# Substitutions in a nanobody against an eL8/eL30/eS12/Gadd45 domain protein

The target was a ribosomal protein eL8/eL30/eS12/Gadd45 domain-containing protein from the TACK group of archaea.

Target sequence: MSVVKKIEDVLPVISRTGKIVFGRNNVLWALKYEPNKIKLILLSKNTPPGLEEEISKILSRKELPIKVLKSRKSNLELGSLCRRPHSVSVVAIYDFGSAPLDEEVLNV

Starting nanobody, numbered sequentially rather than by an antibody scheme: QVQLVESGGGLVQPRGSLRLSCAASGFTELILSMSWYRQAPGKEREMVSTIIYYDGSTNYSDSVKGRFTISRDNAKNTVYLHMNSLKPEDTAVYYCNAKLSGSNPWGQGTQVTVSS

In silico complex, binder last:
């Protein structure tokens, strides 16, 4: 099972028991001002190209070792997995909480 | 997860042309840049060309400027190296390298031989 699939499966647990930041402005702010708190970023399948470009630019210019994964879930599906009543194009995970993930995922 | 597969190498006469391809599959990480490297027998692997994904900018080693062109096909997640005016000194194994948001995978390489 791919790393992306594993994260998608437990994202509701991460949202409930861990710490996430979601949305374009919040995630870009986190990348800019507190990147060391970010464990992993997940993008929706239909993330706007401009958002991907901004994230890529920040990662490249700051040489940040943050893993960014592209989900097969739409922004609506990702919002549902994050337990939100709205679409979510981007999620930054700060803390996996009690999610049952293997060592490969946790060593991001 | 990401696999890089080079193709298009072969034997070519001096002043000839080749087009190398690097296809990325199993793509789940954000691609930051793609590069071509080469390694001739007895020499260290050296950078040939790089394309930066967020703005499309390109960079070339001095030894290939004006002769080689890197390009990408976003729809296929494929990067090309168009090699023109080939010289015997270009003989090498050419490697594709991706800089991803969490890893830096290499392809297995494709041989380019320019006859002397």
């Amino acid at each position: 099972m791919s790393v992306v699939k594993k994260i998608e499966d437990v994202l509701p647990v991460i949202s409930r028991t861990g710490k996430i930041v979601f949305g374009r402005n919040n995630v870009l702010w986190a990348l800019k001002y507190e990147p060391n708190k970010i464990k992993l970023i997940l993008l929706s399948k239909n993330t706007p190209p401009g958002l991907e470009e901004e994230i890529s630019k920040i990662l490249s210019r700051k040489e940040l070792p943050i893993k960014v994964l592209k989900s097969r879930k739409s922004n609506l599906e990702l919002g549902s997995l994050c337990r939100r009543p709205h679409s979510v194009s981007v999620v930054a995970i700060y803390d996996f909480g009690s999610a049952p993930l293997d060592e490969e995922v946790l060593n991001v | 997860q990401v696999q890089l597969v080079e193709s298009g190498g072969g034997l070519v006469q001096p002043r000839g042309s080749l087009r190398l391809s690097c296809a990325a599959s199993g793509f789940t990480e954000l691609i930051l840049s793609m590069s071509w490297y080469r390694q001739a027998p007895g020499k260290e692997r050296e950078m040939v060309s790089t394309i930066i994904y967020y703005d499309g900018s390109t960079n070339y080693s001095d030894s290939v400027k004006g002769r080689f062109t890197i390009s990408r096909d976003n729809a296929k997640n494929t990067v090309y190296l168009h090699m023109n005016s080939l010289k015997p000194e270009d003989t090498a194994v050419y490697y594709c390298n991706a800089k991803l948001s969490g890893s830096n995978p290499w392809g297995q390489g494709t041989q380019v031989t320019v006859s002397s």

Every structure was computed, and every statement about binding was inferred from those predictions rather than measured.

## I52E

The first mutant replaced the nanobody's Ile52, a CDR2 residue with no consistent target contact, with glutamate. The modelled interaction was essentially unchanged. The new side chain only grazed Ser60 on a target helix, apparently too loosely to matter, and the starting design remained the running best.

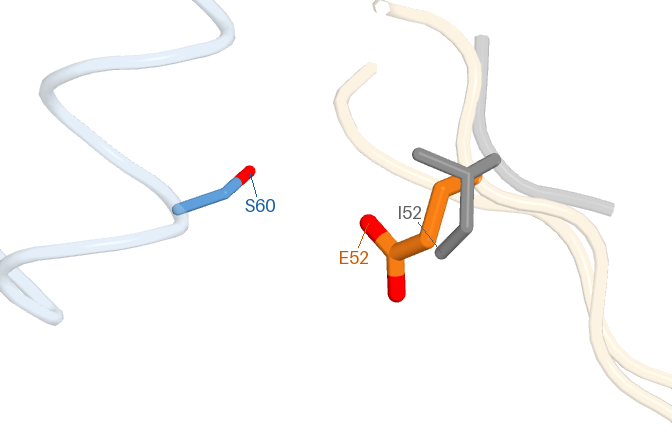
The I52E substitution near Ser60, with the old side chain in gray, the new one in orange and the target in blue. Here and below, any dashes link polar atoms that lie close in one sampled model; the text counts only contacts that most of the models share.

## L32I and G102Q

In CDR1, Leu32 rested against the target's Ser56 and Leu59, while Gly102 in CDR3 lay at the fringe of its Lys67. They became isoleucine and glutamine, respectively. This mutant underperformed badly in silico and was discarded. It could not be placed reliably on the target, and this result alone could not assign blame to either substitution.

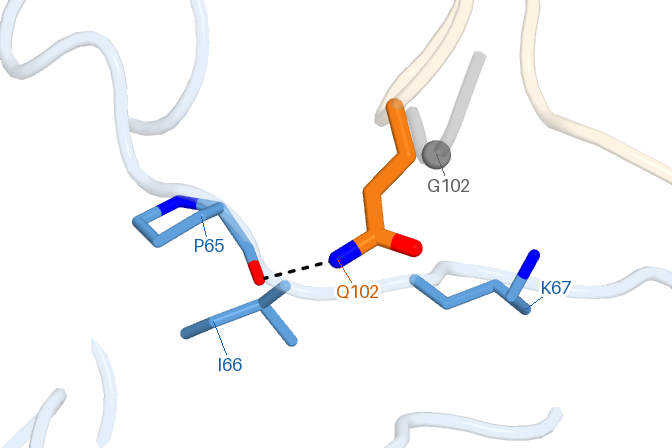
G102Q beside target residues Pro65, Ile66 and Lys67.

## G102E

Gly102, with its faint contact to the target's Lys67, was next changed on its own to glutamate. The calculation strongly disfavored the substitution, and glycine stayed. No dependable binding mode emerged. Although a lysine was nearby, the same target loop also held Pro65 and Ile66, which may have been poor company for a charged group.

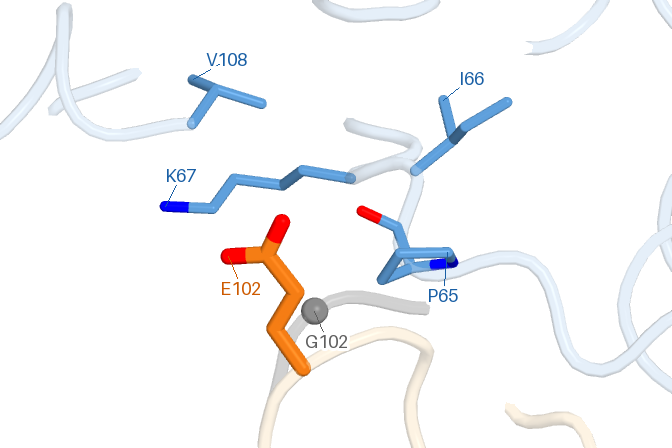
G102E with the target's Pro65, Ile66, Lys67 and Val108.

## I31L

Ile31 in CDR1, which only brushed the target's Ser56, was exchanged for leucine. Predicted binding stayed about level, so the running best did not change. Leucine made the same marginal contact, suggesting that the branching of this side chain mattered little.

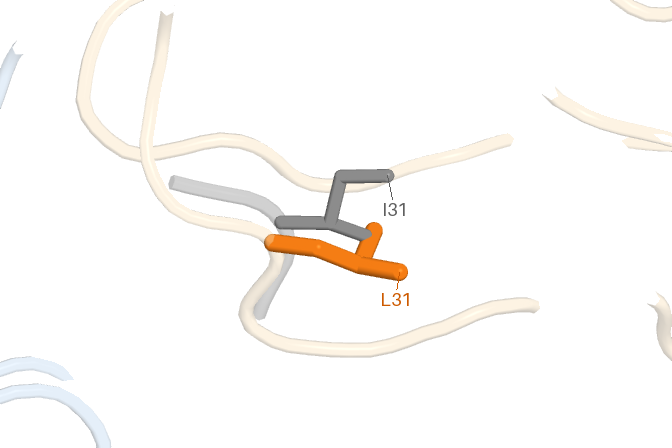
I31L, with no target residue close enough to be drawn.

## I31L and G102I

This mutant combined leucine at position 31 with isoleucine at position 102, where the original residues skimmed the target's Ser56 and Lys67, respectively. It outperformed the starting design in silico and became the running best.

Leu31 still hardly reached Ser56, but Ile102 settled against the target's Pro65, Ile66 and Lys67. Because I31L alone had been neutral, G102I was the likely source of the gain. An aliphatic side chain could cover the proline, the isoleucine and the hydrocarbon stem of the lysine, a surface that glycine had left largely unused.

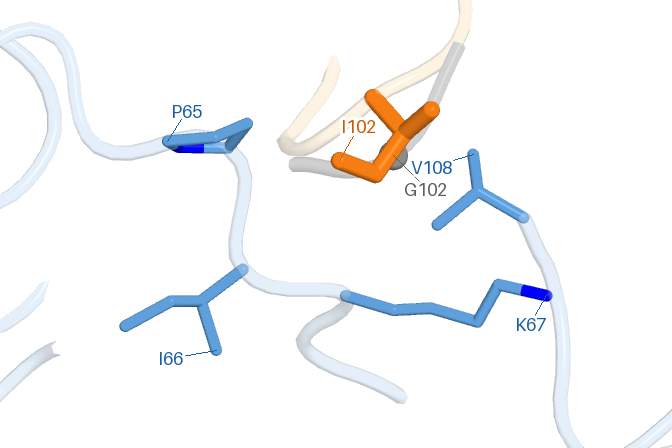
G102I alongside Pro65, Ile66, Lys67 and Val108 of the target.

## S103E

The neighboring CDR3 residue, Ser103, had no lasting contact with the target and was changed to glutamate. The modelled interaction became weaker, and serine was retained. Glutamate found no steady partner either, so the contacts did not explain the loss.

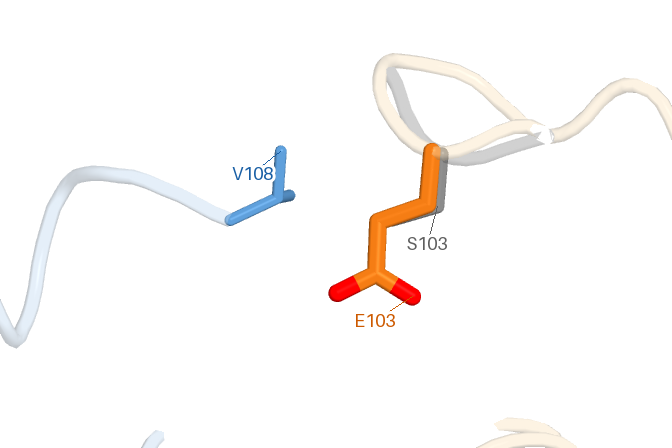
S103E and the target's Val108.

## L32I

Leu32, lying against the target's Ser56 and Leu59, was now replaced by isoleucine with no accompanying substitution. The mutant was expected to be a stronger binder and took over as the running best.

Ile32 kept both contacts and added the target's Ser60. Nearby, the nanobody's Leu31 gained a backbone hydrogen bond to Ser56, and its Tyr53 came to rest against the target's Glu53 and Ser56. Moving the side-chain branch closer to the backbone may have seated CDR1 and CDR2 more snugly on the helix. The result also pointed to G102Q as the problem in the earlier pair, although the background had since changed.

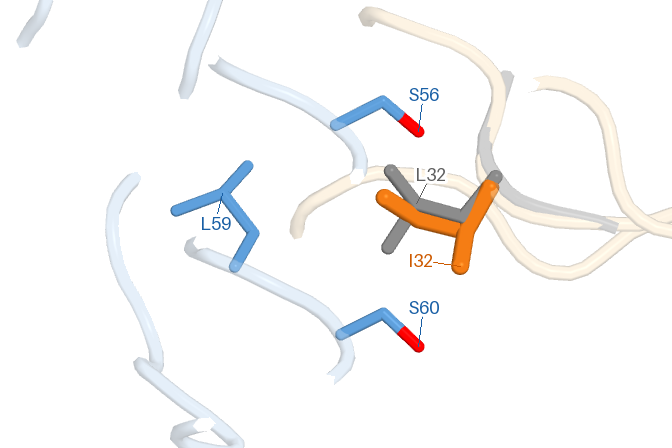
L32I with target residues Ser56, Leu59 and Ser60.

## L31H and Y53L

The nanobody's Leu31 made a backbone hydrogen bond to the target's Ser56. Its Tyr53, in CDR2, hydrogen-bonded to the target's Glu52 and lay across Glu52, Glu53 and Ser56. Histidine and leucine were introduced at these positions, respectively. The pair was disfavored by the calculation and was not kept.

His31 retained only a glancing contact with Ser56, Leu53 had no stable partner, and Ile32 lost its contact with Ser56. The hold on the helix appeared to loosen, but the share of each substitution could not be separated.

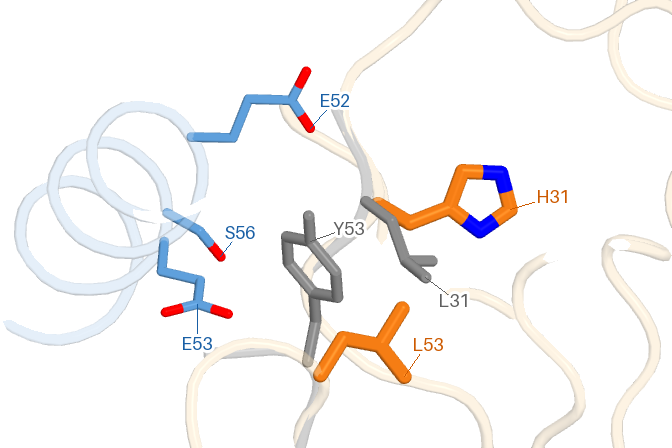
Y53L and L31H near the target's Glu52, Glu53 and Ser56.

## I52E in the background of I31L, L32I and G102I

The nanobody's Ile52 still lacked a consistent target contact, and glutamate was tried there again. This time the modelled interaction grew stronger, and the mutant became the running best.

The new glutamate formed a hydrogen bond with the target's Ser60, which it had merely grazed before. The intervening substitutions, perhaps L32I in particular, had probably brought the carboxylate and the serine into a suitable geometry. A substitution that was neutral in one background could thus help in another.

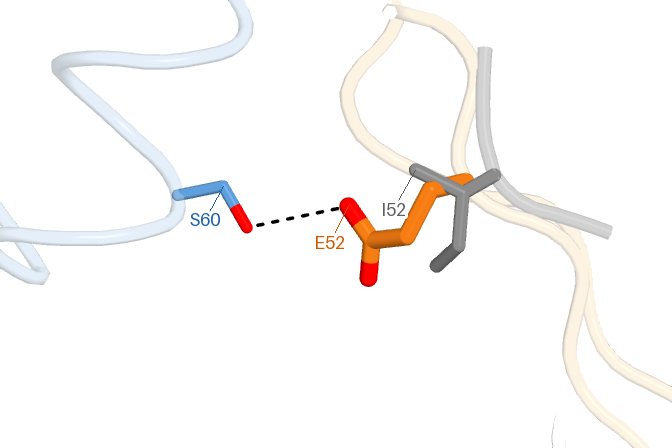
I52E and the target's Ser60.

## I32G

Ile32 contacted Ser56, Leu59 and Ser60 on the target helix. When it was reduced to glycine, the mutant was expected to be a much weaker binder and was set aside. The prediction no longer settled on a trustworthy complex. Removing the side chain presumably left a gap beside Leu59 and made CDR1 more flexible.

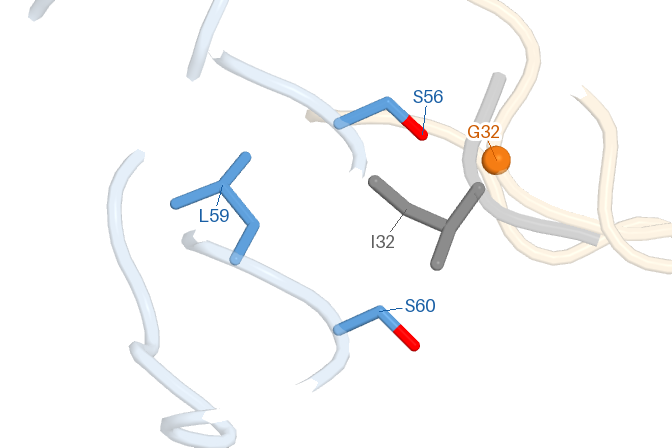
I32G, superimposed on the earlier design's pose, with the target's Ser56, Leu59 and Ser60.

## S101W

Ser101 in CDR3 sat against the target's Lys67 and Val68 and hydrogen-bonded to the Val68 backbone. Tryptophan in its place underperformed by a wide margin in silico, so serine stayed. The mutant had no reliable position on the target. A large indole probably could not fit where a small hydroxyl had approached the target's main chain.

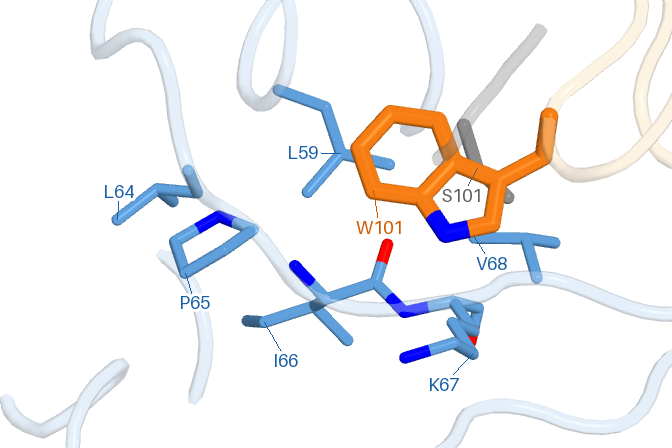
S101W among target residues Leu59, Leu64, Pro65, Ile66, Lys67 and Val68.

## T28V

In the running best, Thr28 of CDR1 engaged the target's Lys70 through a hydrogen bond between their backbones. Valine, similar in shape but without the hydroxyl, made no appreciable difference to predicted binding and was not adopted. It preserved the bond and touched the target's Val4. The hydroxyl therefore seemed dispensable.

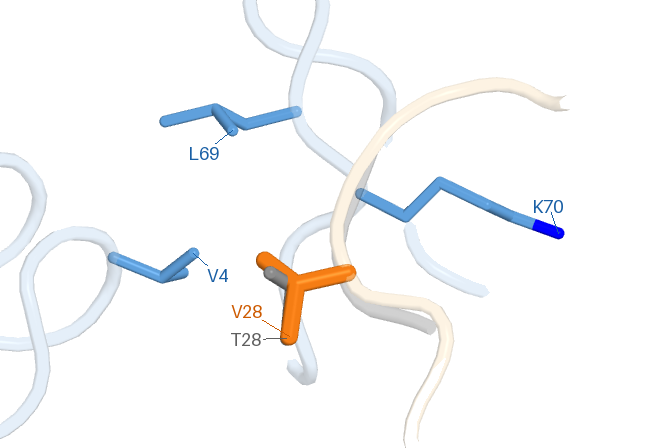
T28V with Val4, Leu69 and Lys70 of the target.

## Y53N

The nanobody's Tyr53, which covered the target's Glu52, Glu53 and Ser56 and hydrogen-bonded to Glu52, was changed to asparagine. The mutant was expected to bind more weakly, and tyrosine was kept. Asn53 made only a slight contact with Ser56. Although able to donate hydrogen bonds, it was probably too short to reach the glutamate and too small to replace the ring.

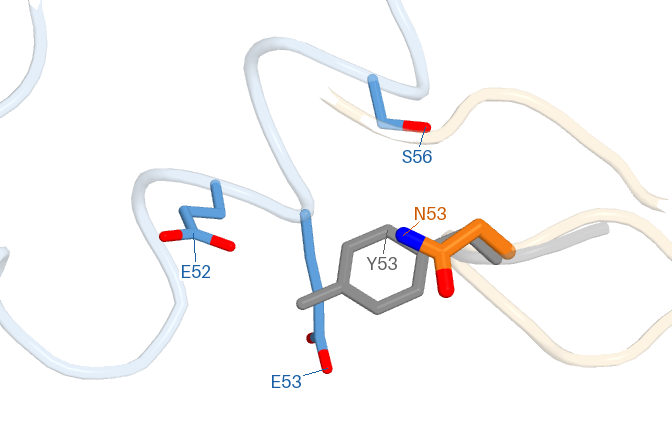
Y53N facing the target's Glu52, Glu53 and Ser56.

## Y53V

Valine was then tried in place of the same tyrosine, with its hydrogen bond and broad contact on the target helix. The calculation disfavored this mutant, leaving the running best in place. Val53 scarcely reached the target's Ser56, and the backbone hydrogen bond from the nanobody's Leu31 to that serine disappeared. Neither a small polar nor a small nonpolar residue had sufficed, suggesting that tyrosine's reach, ring and hydroxyl together suited the site.

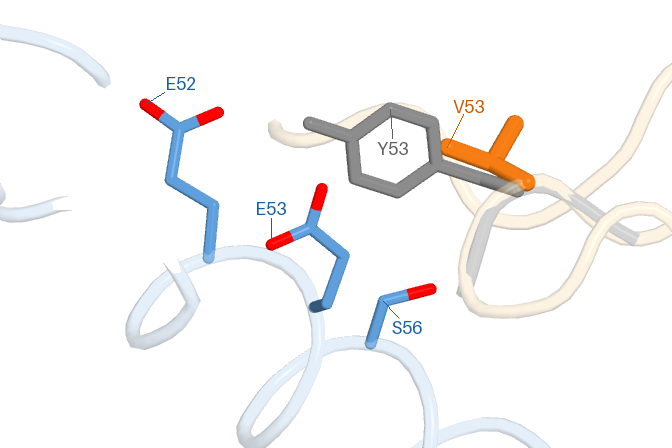
Y53V beside target residues Glu52, Glu53 and Ser56.

## T28Q

Thr28, linked through its backbone to the target's Lys70, was replaced by the longer, polar glutamine. The mutant performed on a par with the running best in silico and was not carried forward. Like valine, glutamine kept the backbone bond and contacted the target's Val4 without evident benefit.

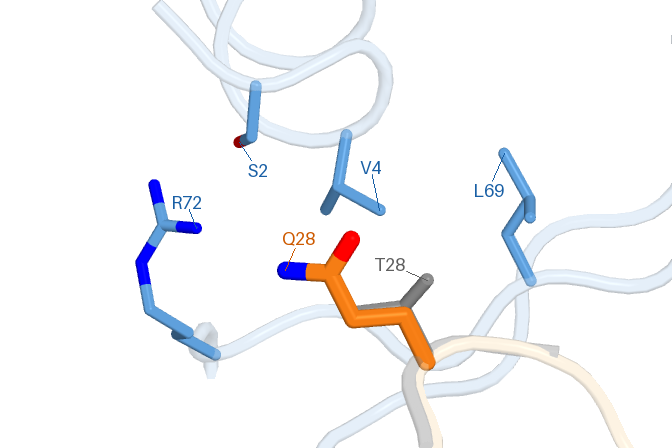
T28Q with the target's Ser2, Val4, Leu69 and Arg72.

## T28M

Methionine placed a flexible, nonpolar side chain at position 28, where threonine made the backbone bond to the target's Lys70. The modelled interaction held steady, and threonine remained. Again the bond survived and the target's Val4 was contacted. Such different residues behaving alike implied that this position contributed mainly through its main chain.

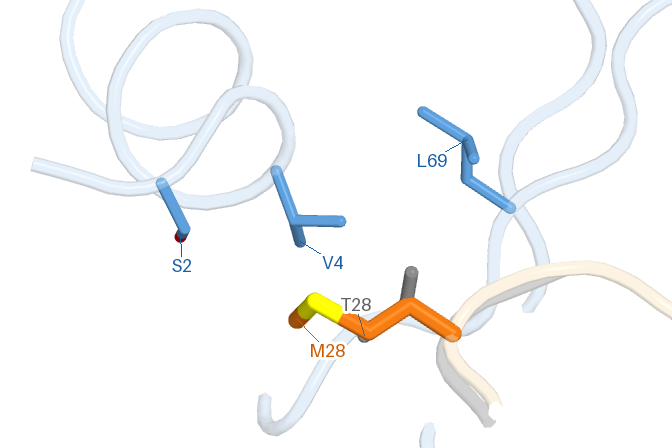
T28M near Ser2, Val4 and Leu69 of the target.

## S101I

Ser101, which touched the target's Lys67 and Val68 and bonded to the Val68 backbone, was changed to isoleucine. Predicted binding became far weaker, and the substitution was dropped. As with tryptophan, no convincing complex was obtained. Both replacements added bulk and removed the hydroxyl, so crowding, loss of the hydrogen bond or both could have been responsible.

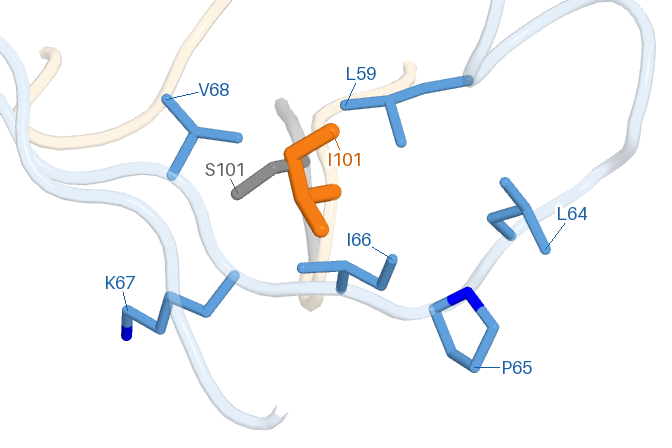
S101I with target residues Leu59, Leu64, Pro65, Ile66, Lys67 and Val68.

## L30F

Leu30 of CDR1 nestled between the target's helix residues Glu52, Ile55 and Ser56 and its strand residue Val68, with which it shared a backbone hydrogen bond. Phenylalanine at this position was strongly disfavored by the calculation, so leucine was retained.

The ring kept all these contacts and also reached the target's Leu43 and Leu59. However, the nanobody's Leu31 lost its hydrogen bond to Ser56, and Ile32 lost contact with the same serine. Phenylalanine may have overfilled the pocket and pushed the adjacent residues off the helix. Touching more of the target did not amount to a better fit.

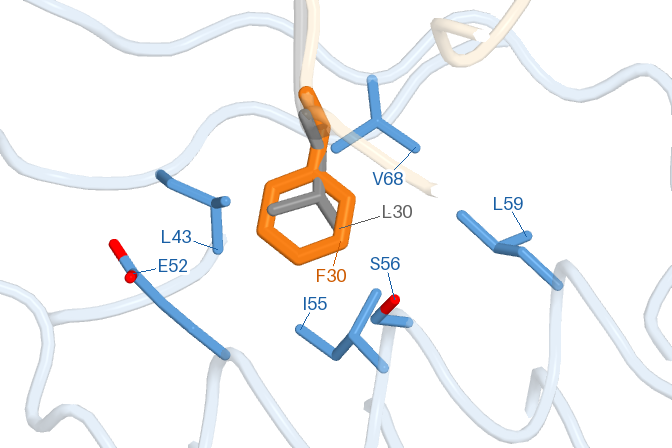
L30F amid the target's Leu43, Glu52, Ile55, Ser56, Leu59 and Val68.

## I102V

Ile102, which by now contacted the target's Pro65, Ile66, Lys67 and Val108, was shortened to valine. The mutant was expected to bind about equally well, and isoleucine stayed. Valine gave up Val108 but kept the other contacts, suggesting that covering the loop from Pro65 to Lys67 was what mattered.

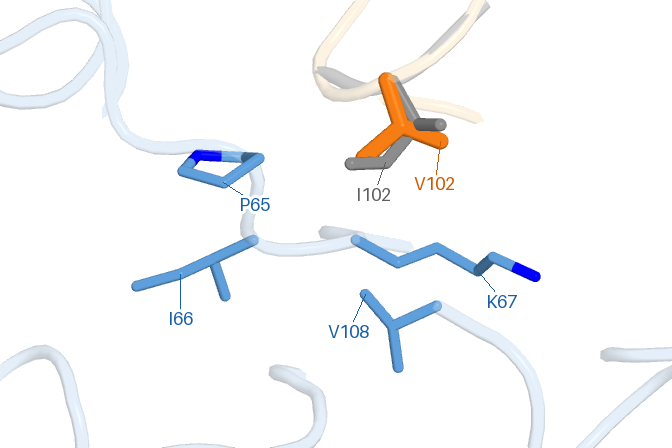
I102V against Pro65, Ile66, Lys67 and Val108 of the target.

## The resulting design

The best design overall carried I31L, L32I, I52E and G102I. It far outperformed the starting nanobody in silico, and its interface was predicted with confidence.

Final sequence: QVQLVESGGGLVQPRGSLRLSCAASGFTELLISMSWYRQAPGKEREMVSTIEYYDGSTNYSDSVKGRFTISRDNAKNTVYLHMNSLKPEDTAVYYCNAKLSISNPWGQGTQVTVSS

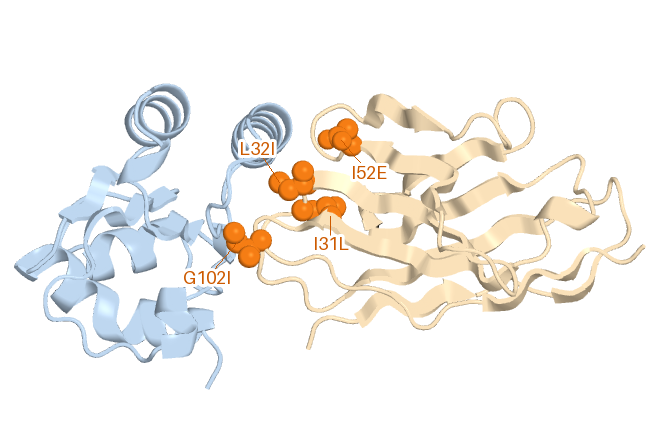
The whole final complex, with the target in pale blue, the nanobody in pale orange and the side chains that differ from the start as orange spheres.

## What the predictions favored against this target

Along the target helix from Glu52 to Ser60, the predictions favored closely fitted aliphatic side chains flanked by hydrogen bonds. Nanobody position 30 preferred leucine to phenylalanine in the pocket between helix and strand. Position 32 did best with isoleucine against Leu59 and poorly with no side chain. Position 53 called for tyrosine, reaching the target's Glu52, rather than a smaller residue. Glutamate at nanobody position 52 helped once it could bond to Ser60. The nanobody's Tyr54 also lay against this helix but was never varied.

Along the target's loop and strand from Pro65 to Lys70, the predictions favored backbone hydrogen bonds from nanobody positions 28 and 30, a small serine at 101, and isoleucine or valine at 102. Position 28 accepted every side chain tried, and position 31 took either leucine or isoleucine. The changes to avoid were bulky hydrophobic residues at 101, glutamate and probably glutamine at 102, glutamate at 103, and added bulk that gained contacts at the expense of the hold on the target's Ser56.